Student: The target is a response regulatory domain-containing protein from Bdellovibrio.

Target sequence: MDTSLALENQITSAVLSNMMLDTEPYRFLIVEDDMGQWPLWENIIRSAFPNAHIDWETSEAGAEALLRHSFHTEKPYDLVISDVFLDGEDTGIDLWSRYGEVSDHFVFVSSMSLSNFDALVHSARNTTDNLPFYLQKPLQVQKCKEIIQALL

Starting minibinder: SFNRVKKFRRDHRRLHAQLSPIIKEAIEKLKAITRDPKGTEAEIDQVYADTLAALLDIAAGYSPDQNPLLNRFIGYLELLVVGFKKVLAIRKAQ

Predicted structure:
């Protein structure tokens, strides 16, 4: 065994490992009532951000509780990904209207046209310049990854 | 205060993303030096000086609250330089 190669590998491995641990973990909130879709989102997020912290919710009420907690504990989400349509009369856009300042970015997902989505966002009115981004179904995994990386 | 935490986290990530390739490139340069039969400590010292200058230049665009991250990366560079000088010495003794 070559002693110099072993030392080289030990030094570089230690440095690269510690550099990875210095990363501030990205914090995601995923609001998706179809739990069958959660592995898709986990794969997209983990492929770009292996150390990400991901919280999952199925409802507007559950997501609201996490966003309130995030604000009060000063642990911001870097990105909220939400379905537009949730059970009942409330939408994910209502969540953005009330909590748009808690996360740097909101991304909405649905099958509706972009023009219909834009109409919902404009009607919801939010005082921040932090407008949400839109992904129309069906989702393309690589495109979703690229968009998330560009946002963050 | 909430907005300050958000800004700190964004800046920390941006700085980390900018500094990491600099260290990775230094590693490749150091490997090349120590694997070359004609490699020298002076070449290793030059990688140190060039890499340190690049780290400092990048970090100059950030507030002092990012200095702990910068100092950690300078520490990684120092570990690499000390370690690769030992690698060079072992290979020269053979």
């Amino acid at each position: 065994m070559d002693t110099s190669l072993a030392l080289e590998n030990q030094i570089t491995s230690a440095v690269l490992s510690n550099m990875m641990l210095d990363t501030e973990p990205y914090r995601f909130l995923i609001v998706e009532d179809d739990m069958g879709q959660w592995p898709l989102w986990e794969n997209i997020i983990r492929s770009a951000f292996p150390n990400a912290h991901i919280d999952w919710e199925t409802s507007e009420a559950g997501a609201e509780a996490l966003l309130r907690h995030s604000f009060h504990t000063e642990k911001p989400y870097d990105l909220v990904i939400s379905d537009v349509f949730l059970d009942g009369e409330d939408t994910g856009i209502d969540l953005w209207s009330r909590y748009g300042e808690v996360s740097d970015h909101f991304v909405f997902v649905s099958s509706m046209s972009l023009s219909n989505f834009d109409a919902l966002v404009h009607s919801a009115r939010n005082t921040t310049d932090n407008l949400p981004f839109y992904l129309q179904k069906p989702l393309q995994v690589q495109k979703c990854k690229e968009i998330i990386q560009a946002l963050l | 205060s909430f907005n300050r935490v958000k800004k700190f986290r964004r800046d920390h990530r941006r700085l980390h993303a900018q500094l990491s390739p600099i260290i990775k490139e230094a590693i490749e340069k150091l490997k090349a030096i120590t694997r070359d039969p004609k490699g020298t400590e002076a070449e290793i010292d030059q990688v140190y000086a060039d890499t340190l200058a690049a780290l400092l230049d990048i970090a100059a665009g950030y507030s002092p609250d990012q200095n702990p991250l910068l100092n950690r990366f300078i520490g990684y560079l120092e570990l690499l330089v000390v370690g690769f000088k030992k690698v060079l010495a072992i290979r020269k003794a053979q």

Tutor: Every binding outcome here, like every structure, comes from computational prediction rather than measurement.

Student: What does I to F at binder position 90 do?

Tutor: It is predicted to be neutral, so the starting design remains the baseline. Either side chain on helix 3 rests against target T3 and S4, and the ring finds no new partner.

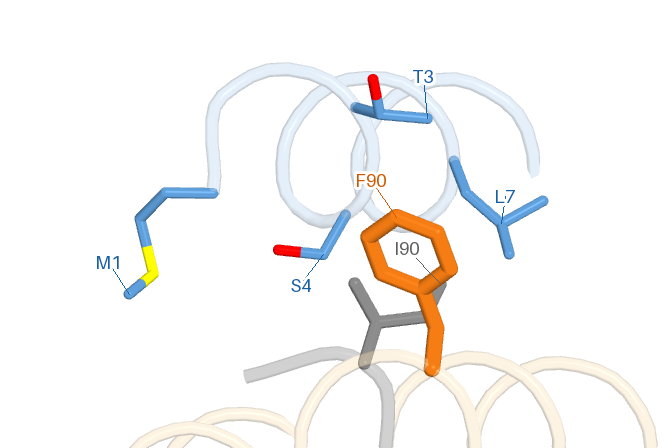
I to F at position 90 near target T3 and S4, with the old side chain gray, the new orange and target residues blue. In every panel, a dashed line is a polar contact in that particular model; some don't hold up in repeat predictions, and the text doesn't count them.

Student: What about I to R at position 23, L to H at 69 and F to L at 84?

Tutor: That design underperforms badly in silico. The original residues touch target M19, D22 and the E8/T12 pair, respectively. Losing hydrophobic contact may hurt, but the new complex cannot be modelled reliably, leaving the cause uncertain.

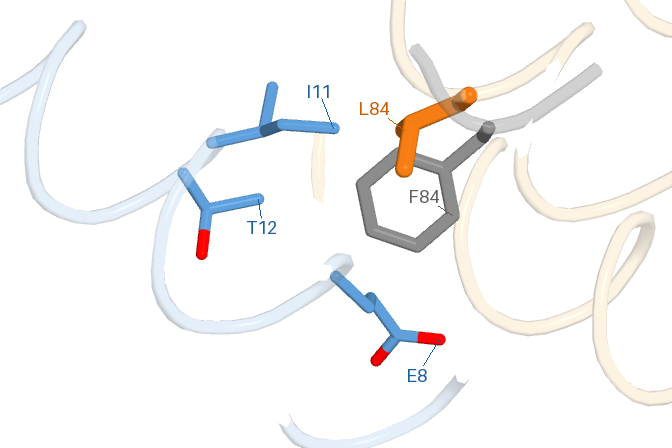
F to L at position 84 near target E8, I11 and T12.

Student: And V to I at position 87?

Tutor: Predicted binding is about the same. This helix 3 position keeps target L7 and E8 but loses S4, so the extra carbon apparently buys nothing.

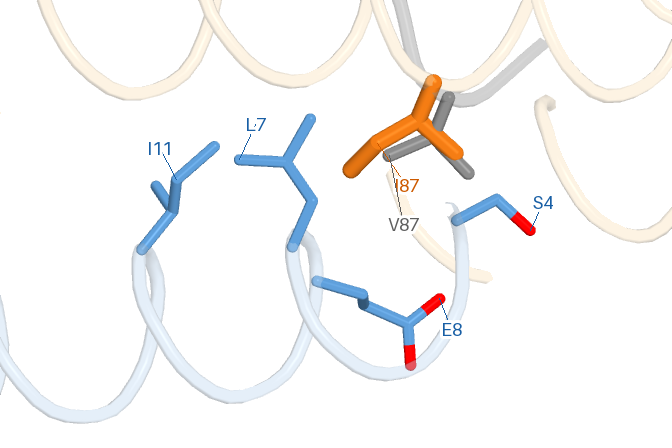
V to I at position 87 near target S4, L7 and E8.

Student: How about V to A at position 5, S to G at 20 and I to V at 23?

Tutor: Together, these helix 1 substitutions are computed to be neutral. Alanine touches target E74 as well as P76, position 20 still only grazes target M19, and valine preserves isoleucine's contact with that methionine.

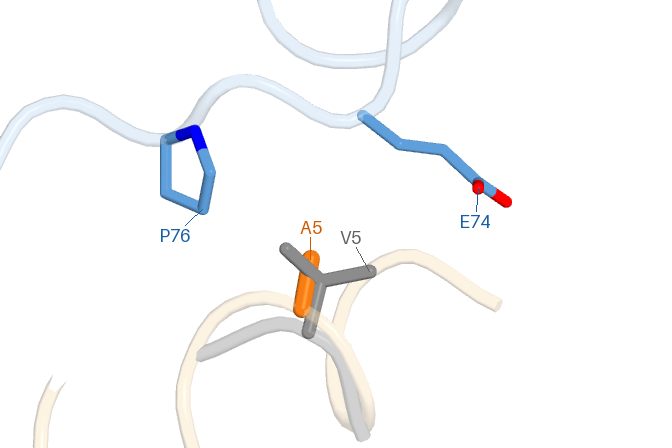
V to A at position 5 near target E74 and P76.

Student: What of R to Y at position 9, Y to S at 76 and G to W at 83?

Tutor: The design matches the baseline in silico. Position 9 loses salt bridges to target E24 and D78, and position 76 loses hydrogen bonds to target N18 and D22. Tryptophan settles against target L7 and I11, a hydrophobic gain that may offset those losses.

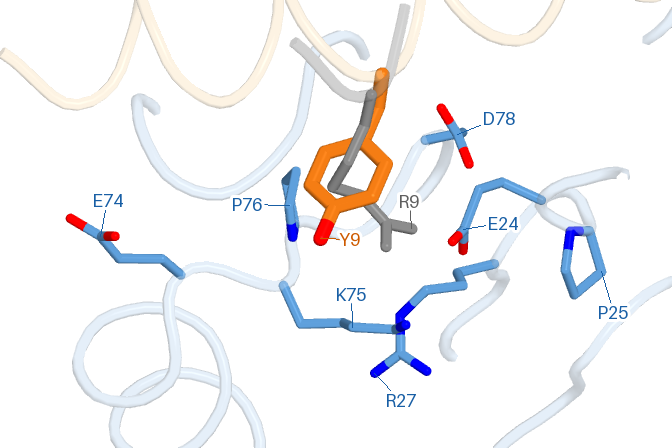
R to Y at position 9 near target E24, P76 and D78.

Student: And F to Y at position 2, F to Y at 84 and V to I at 87?

Tutor: These are predicted to be neutral overall. The tyrosines add hydrogen bonds to the target's V102 backbone and E8, perhaps merely replacing bonds to water, while isoleucine again loses target S4.

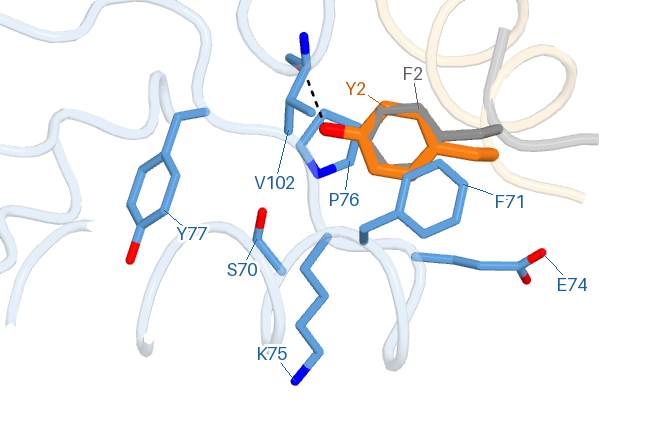
F to Y at position 2 near target F71, P76 and V102.

Student: What about F to I at position 2, I to V at 23 and L to M at 79?

Tutor: This design is predicted to bind more tightly and becomes the baseline. On helix 1, isoleucine trades target E74 for E101 while keeping F71, P76 and V102, and valine retains target M19. On helix 3, methionine reaches target V15, whereas leucine only brushed I11. Better hydrophobic fit is plausible, but no single substitution can take credit.

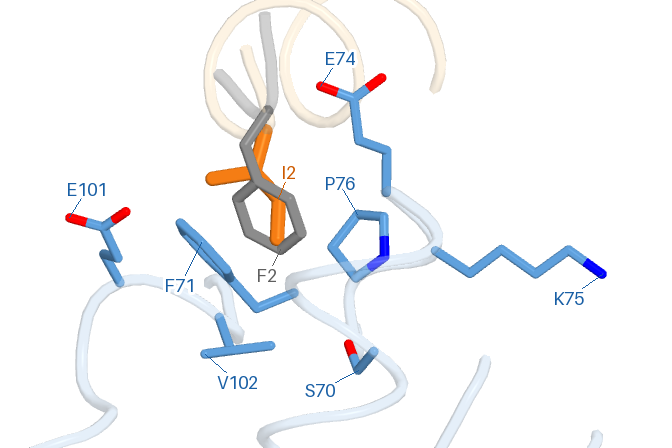
F to I at position 2 near target F71, P76, E101 and V102.

Student: And I to V at position 2?

Tutor: It is computed to be unfavorable. Valine keeps target F71 and P76 but, one carbon smaller, seems too short to reach E101 and V102.

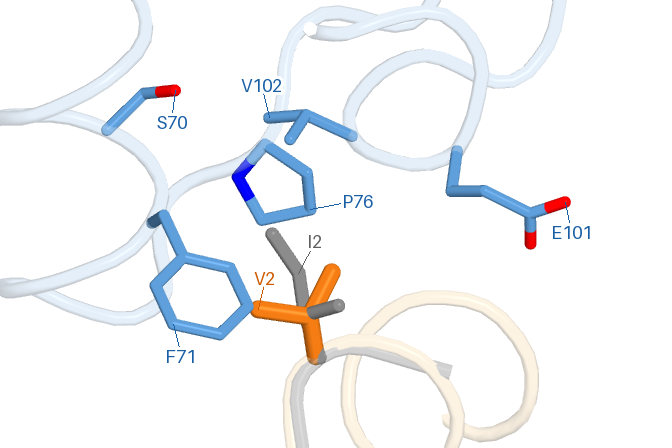
I to V at position 2 near target F71, E101 and V102.

Student: How about H to F at position 12, R to K at 35 and R to W at 91?

Tutor: Predicted binding hardly moves. Phenylalanine lies against target T23 and E24 without histidine's hydrogen bond to the D22 backbone, and tryptophan swaps target S4 for M1. Both arginines' salt bridges to target E8 vanish, suggesting they are dispensable in this combination.

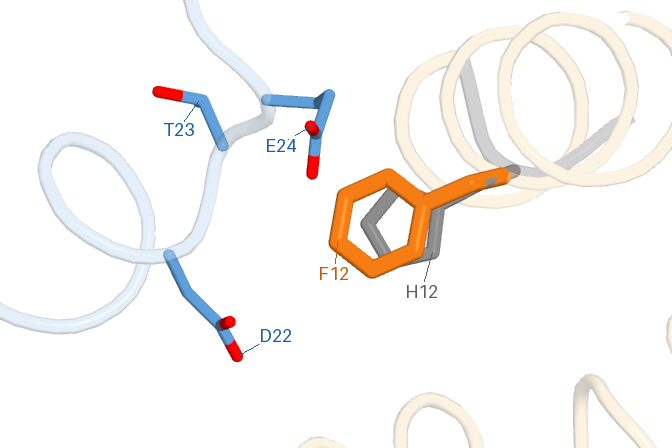
H to F at position 12 near target D22, T23 and E24.

Student: What of K to R at position 6, F to A at 73 and Y to I at 76?

Tutor: The combination is predicted to be strongly deleterious. Arginine keeps the salt bridge to target D104, but positions 73 and 76 both release target M19, and isoleucine cannot make tyrosine's hydrogen bonds. Uncovering that methionine may contribute, though the substitutions are not separated.

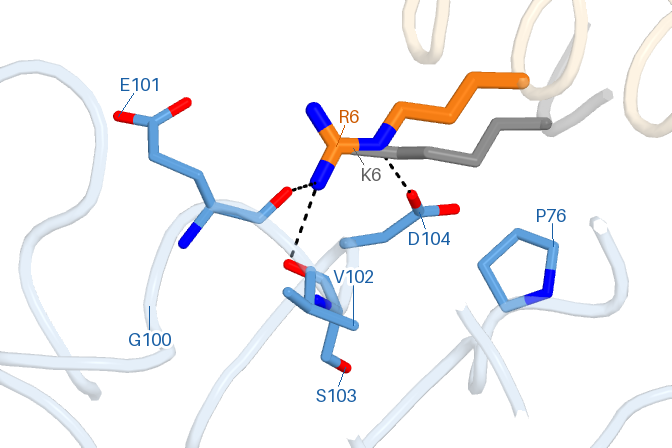
K to R at position 6 near target E101 and D104.

Student: And F to M at position 73?

Tutor: It is neutral in silico. Methionine also meets target M19, so this helix 3 site seems not to need a ring.

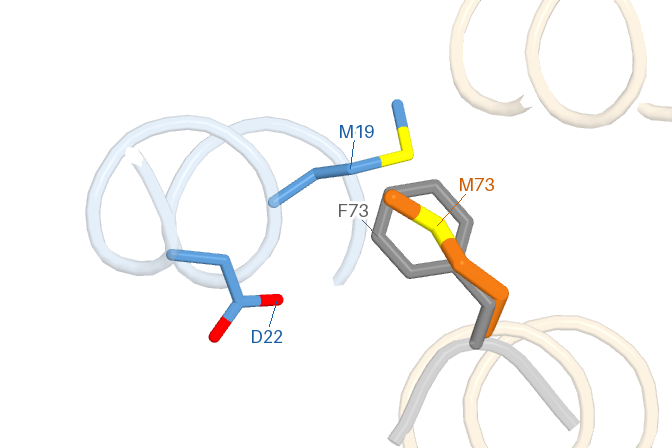
F to M at position 73 near target M19 and D22.

Student: What does R to E at position 9 do?

Tutor: The design is predicted to bind more weakly. Arginine on helix 1 pairs with target E24 and D78; glutamate loses both salt bridges and puts a negative charge near E24. Repulsion may matter, since uncharged tyrosine is tolerated here, albeit alongside other substitutions.

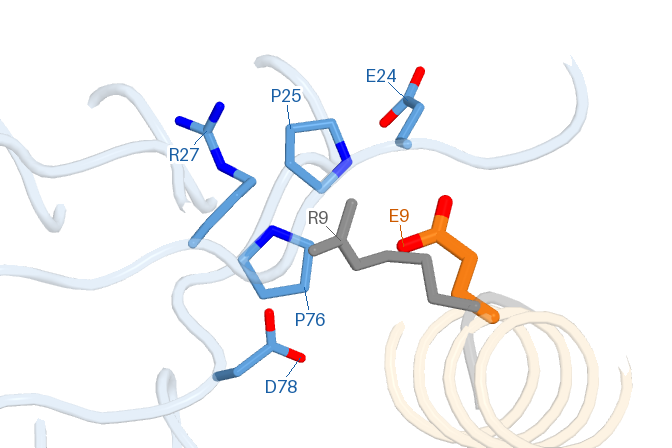
R to E at position 9 near target E24 and D78.

Student: And G to H at position 83?

Tutor: It underperforms in silico. Histidine contacts target I11, which glycine scarcely reaches, while binder M79, one helical turn away, shifts from target V15 to I11. That shift may be costly; bulk alone is a doubtful explanation, given the neutral design with tryptophan here.

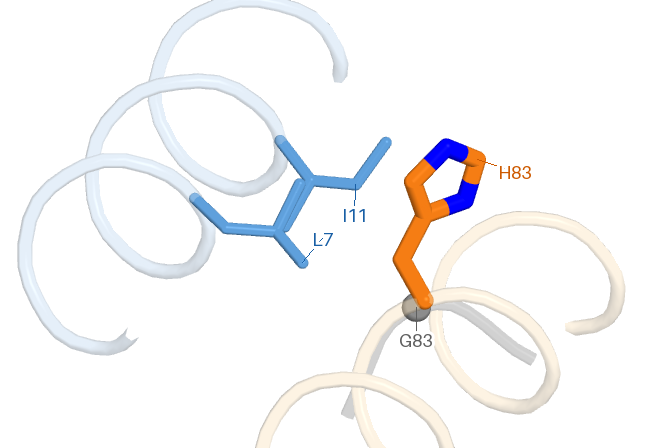
G to H at position 83 near target L7 and I11.

Student: How about I to V at position 2, M to S at 79 and K to H at 86?

Tutor: The set is computed to be unfavorable. Valine again loses target E101 and V102, serine gives up target V15, and position 86 still just skims target L7. Valine is unfavorable alone, so the others' contribution is unclear.

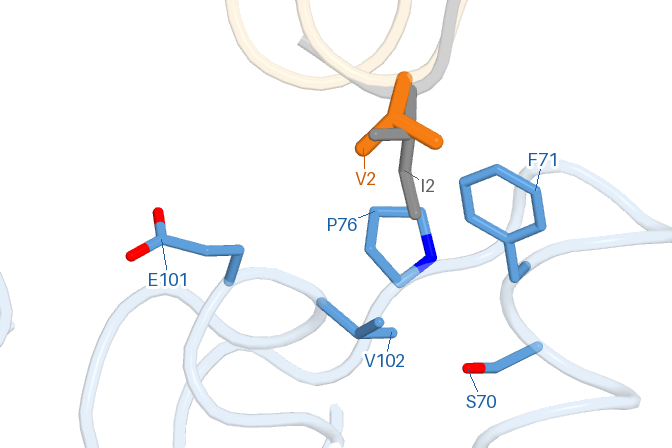
I to V at position 2 near target F71, P76 and V102.

Student: What about V to A at position 5 alone?

Tutor: It is predicted to be beneficial and joins the baseline. Alanine touches target E74 besides P76. Binder R9 gains hydrogen bonds to the target's P76 and Y77 backbone but loses its salt bridge to E24, and binder I2 trades target V102 for E74. A smaller side chain may let helix 1 settle differently; the earlier neutral design containing it suggests that context matters.

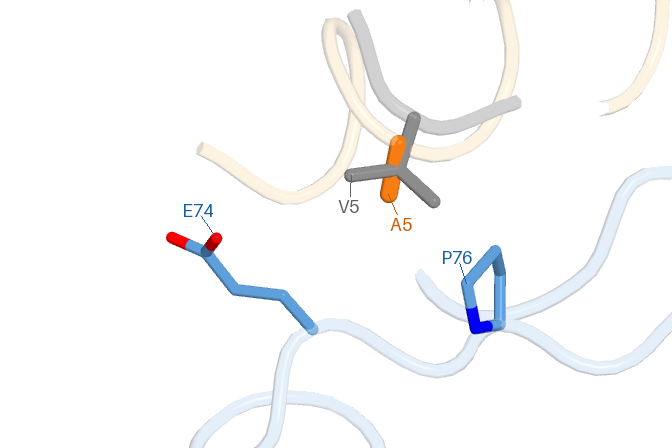
V to A at position 5 near target E74 and P76.

Student: And I to K at position 2, A to Y at 5 and K to W at 24?

Tutor: Much weaker binding is predicted. Lysine exchanges isoleucine's packing, including target F71 and P76, for a hydrogen bond to the E101 backbone. Tyrosine adds target K75, while tryptophan keeps target L16 but loses M19. Lost hydrophobic packing and crowding at position 5 are both possible causes.

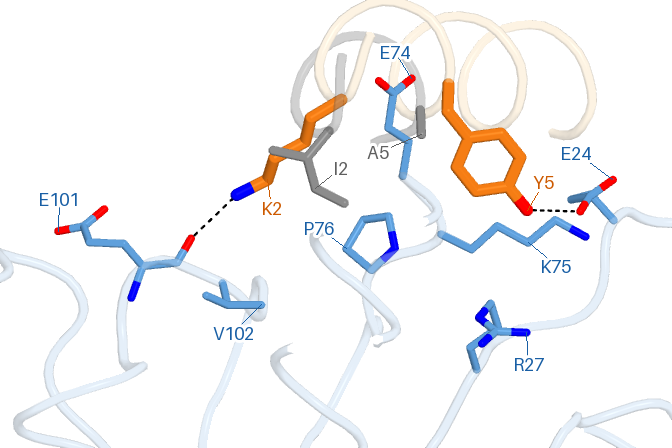
I to K at position 2 and A to Y at 5 near target E74, P76 and E101.

Student: What does H to Y at position 16 do?

Tutor: It is predicted to be deleterious. On helix 1, tyrosine keeps histidine's contacts with target M19, D22 and T23 and adds packing against M19, so local contacts do not explain the result. Binder R9 changes partners, which may reflect a wider shift.

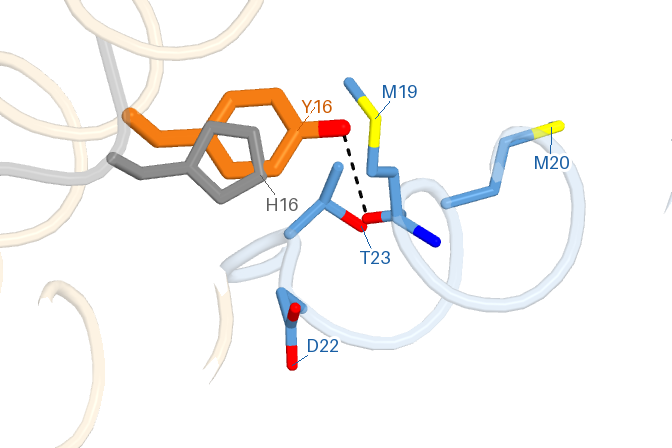
H to Y at position 16 near target M19, D22 and T23.

Student: And S to N at position 1, K to Y at 6 and S to M at 20?

Tutor: In silico, this design underperforms by a wide margin. The terminal residue keeps its backbone hydrogen bond to target E74, and methionine gains packing on target M19. Position 6 switches its hydrogen bonds from the target's E101 and S103 backbone to Y77 and V102, while binder I2 loses target E74 and E101. Tyrosine may unsettle this end of helix 1, but its effect is not isolated.

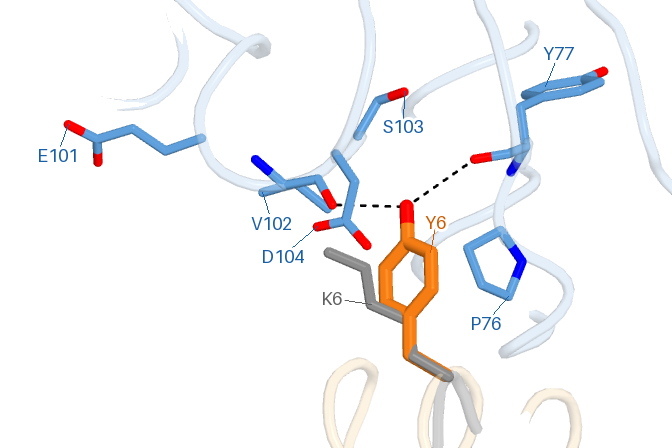
K to Y at position 6 near target Y77, E101, V102 and S103.

Student: Which design comes out best?

Tutor: The one carrying F to I at position 2, V to A at 5, I to V at 23 and L to M at 79. It is predicted to bind far more tightly than the start, with a confidently modelled interface.

Its sequence: SINRAKKFRRDHRRLHAQLSPIVKEAIEKLKAITRDPKGTEAEIDQVYADTLAALLDIAAGYSPDQNPLLNRFIGYLEMLVVGFKKVLAIRKAQ

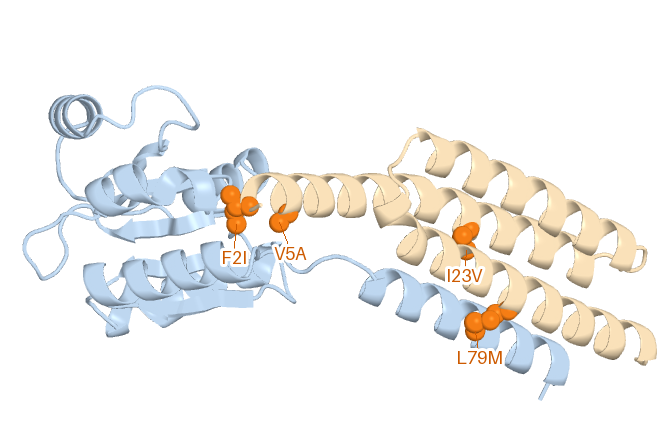
The final complex, with the target pale blue, the binder pale orange and substituted side chains as orange spheres.

Student: What does this target want from a binder?

Tutor: On helix 1, the predictions favor hydrophobic isoleucine at position 2 and small alanine at 5, both against target P76. They favor keeping basic K6, R9 and R13 near the target's acidic D78 and D104, although position 13 is never varied, and histidine over tyrosine at 16.

Along the target's helix from I11 to M19, they favor hydrophobic cover, supplied by binder V23, F73, Y76, M79 and F84, with methionine also acceptable at 73. Much of that evidence comes from combined substitutions.

They disfavor shortening position 2 to valine, a negative charge at 9, histidine at 83 and, less certainly, lysine at 2, tyrosine at 6 or shrinking 73 and 76 together. Extra contacts alone do not ensure tighter predicted binding.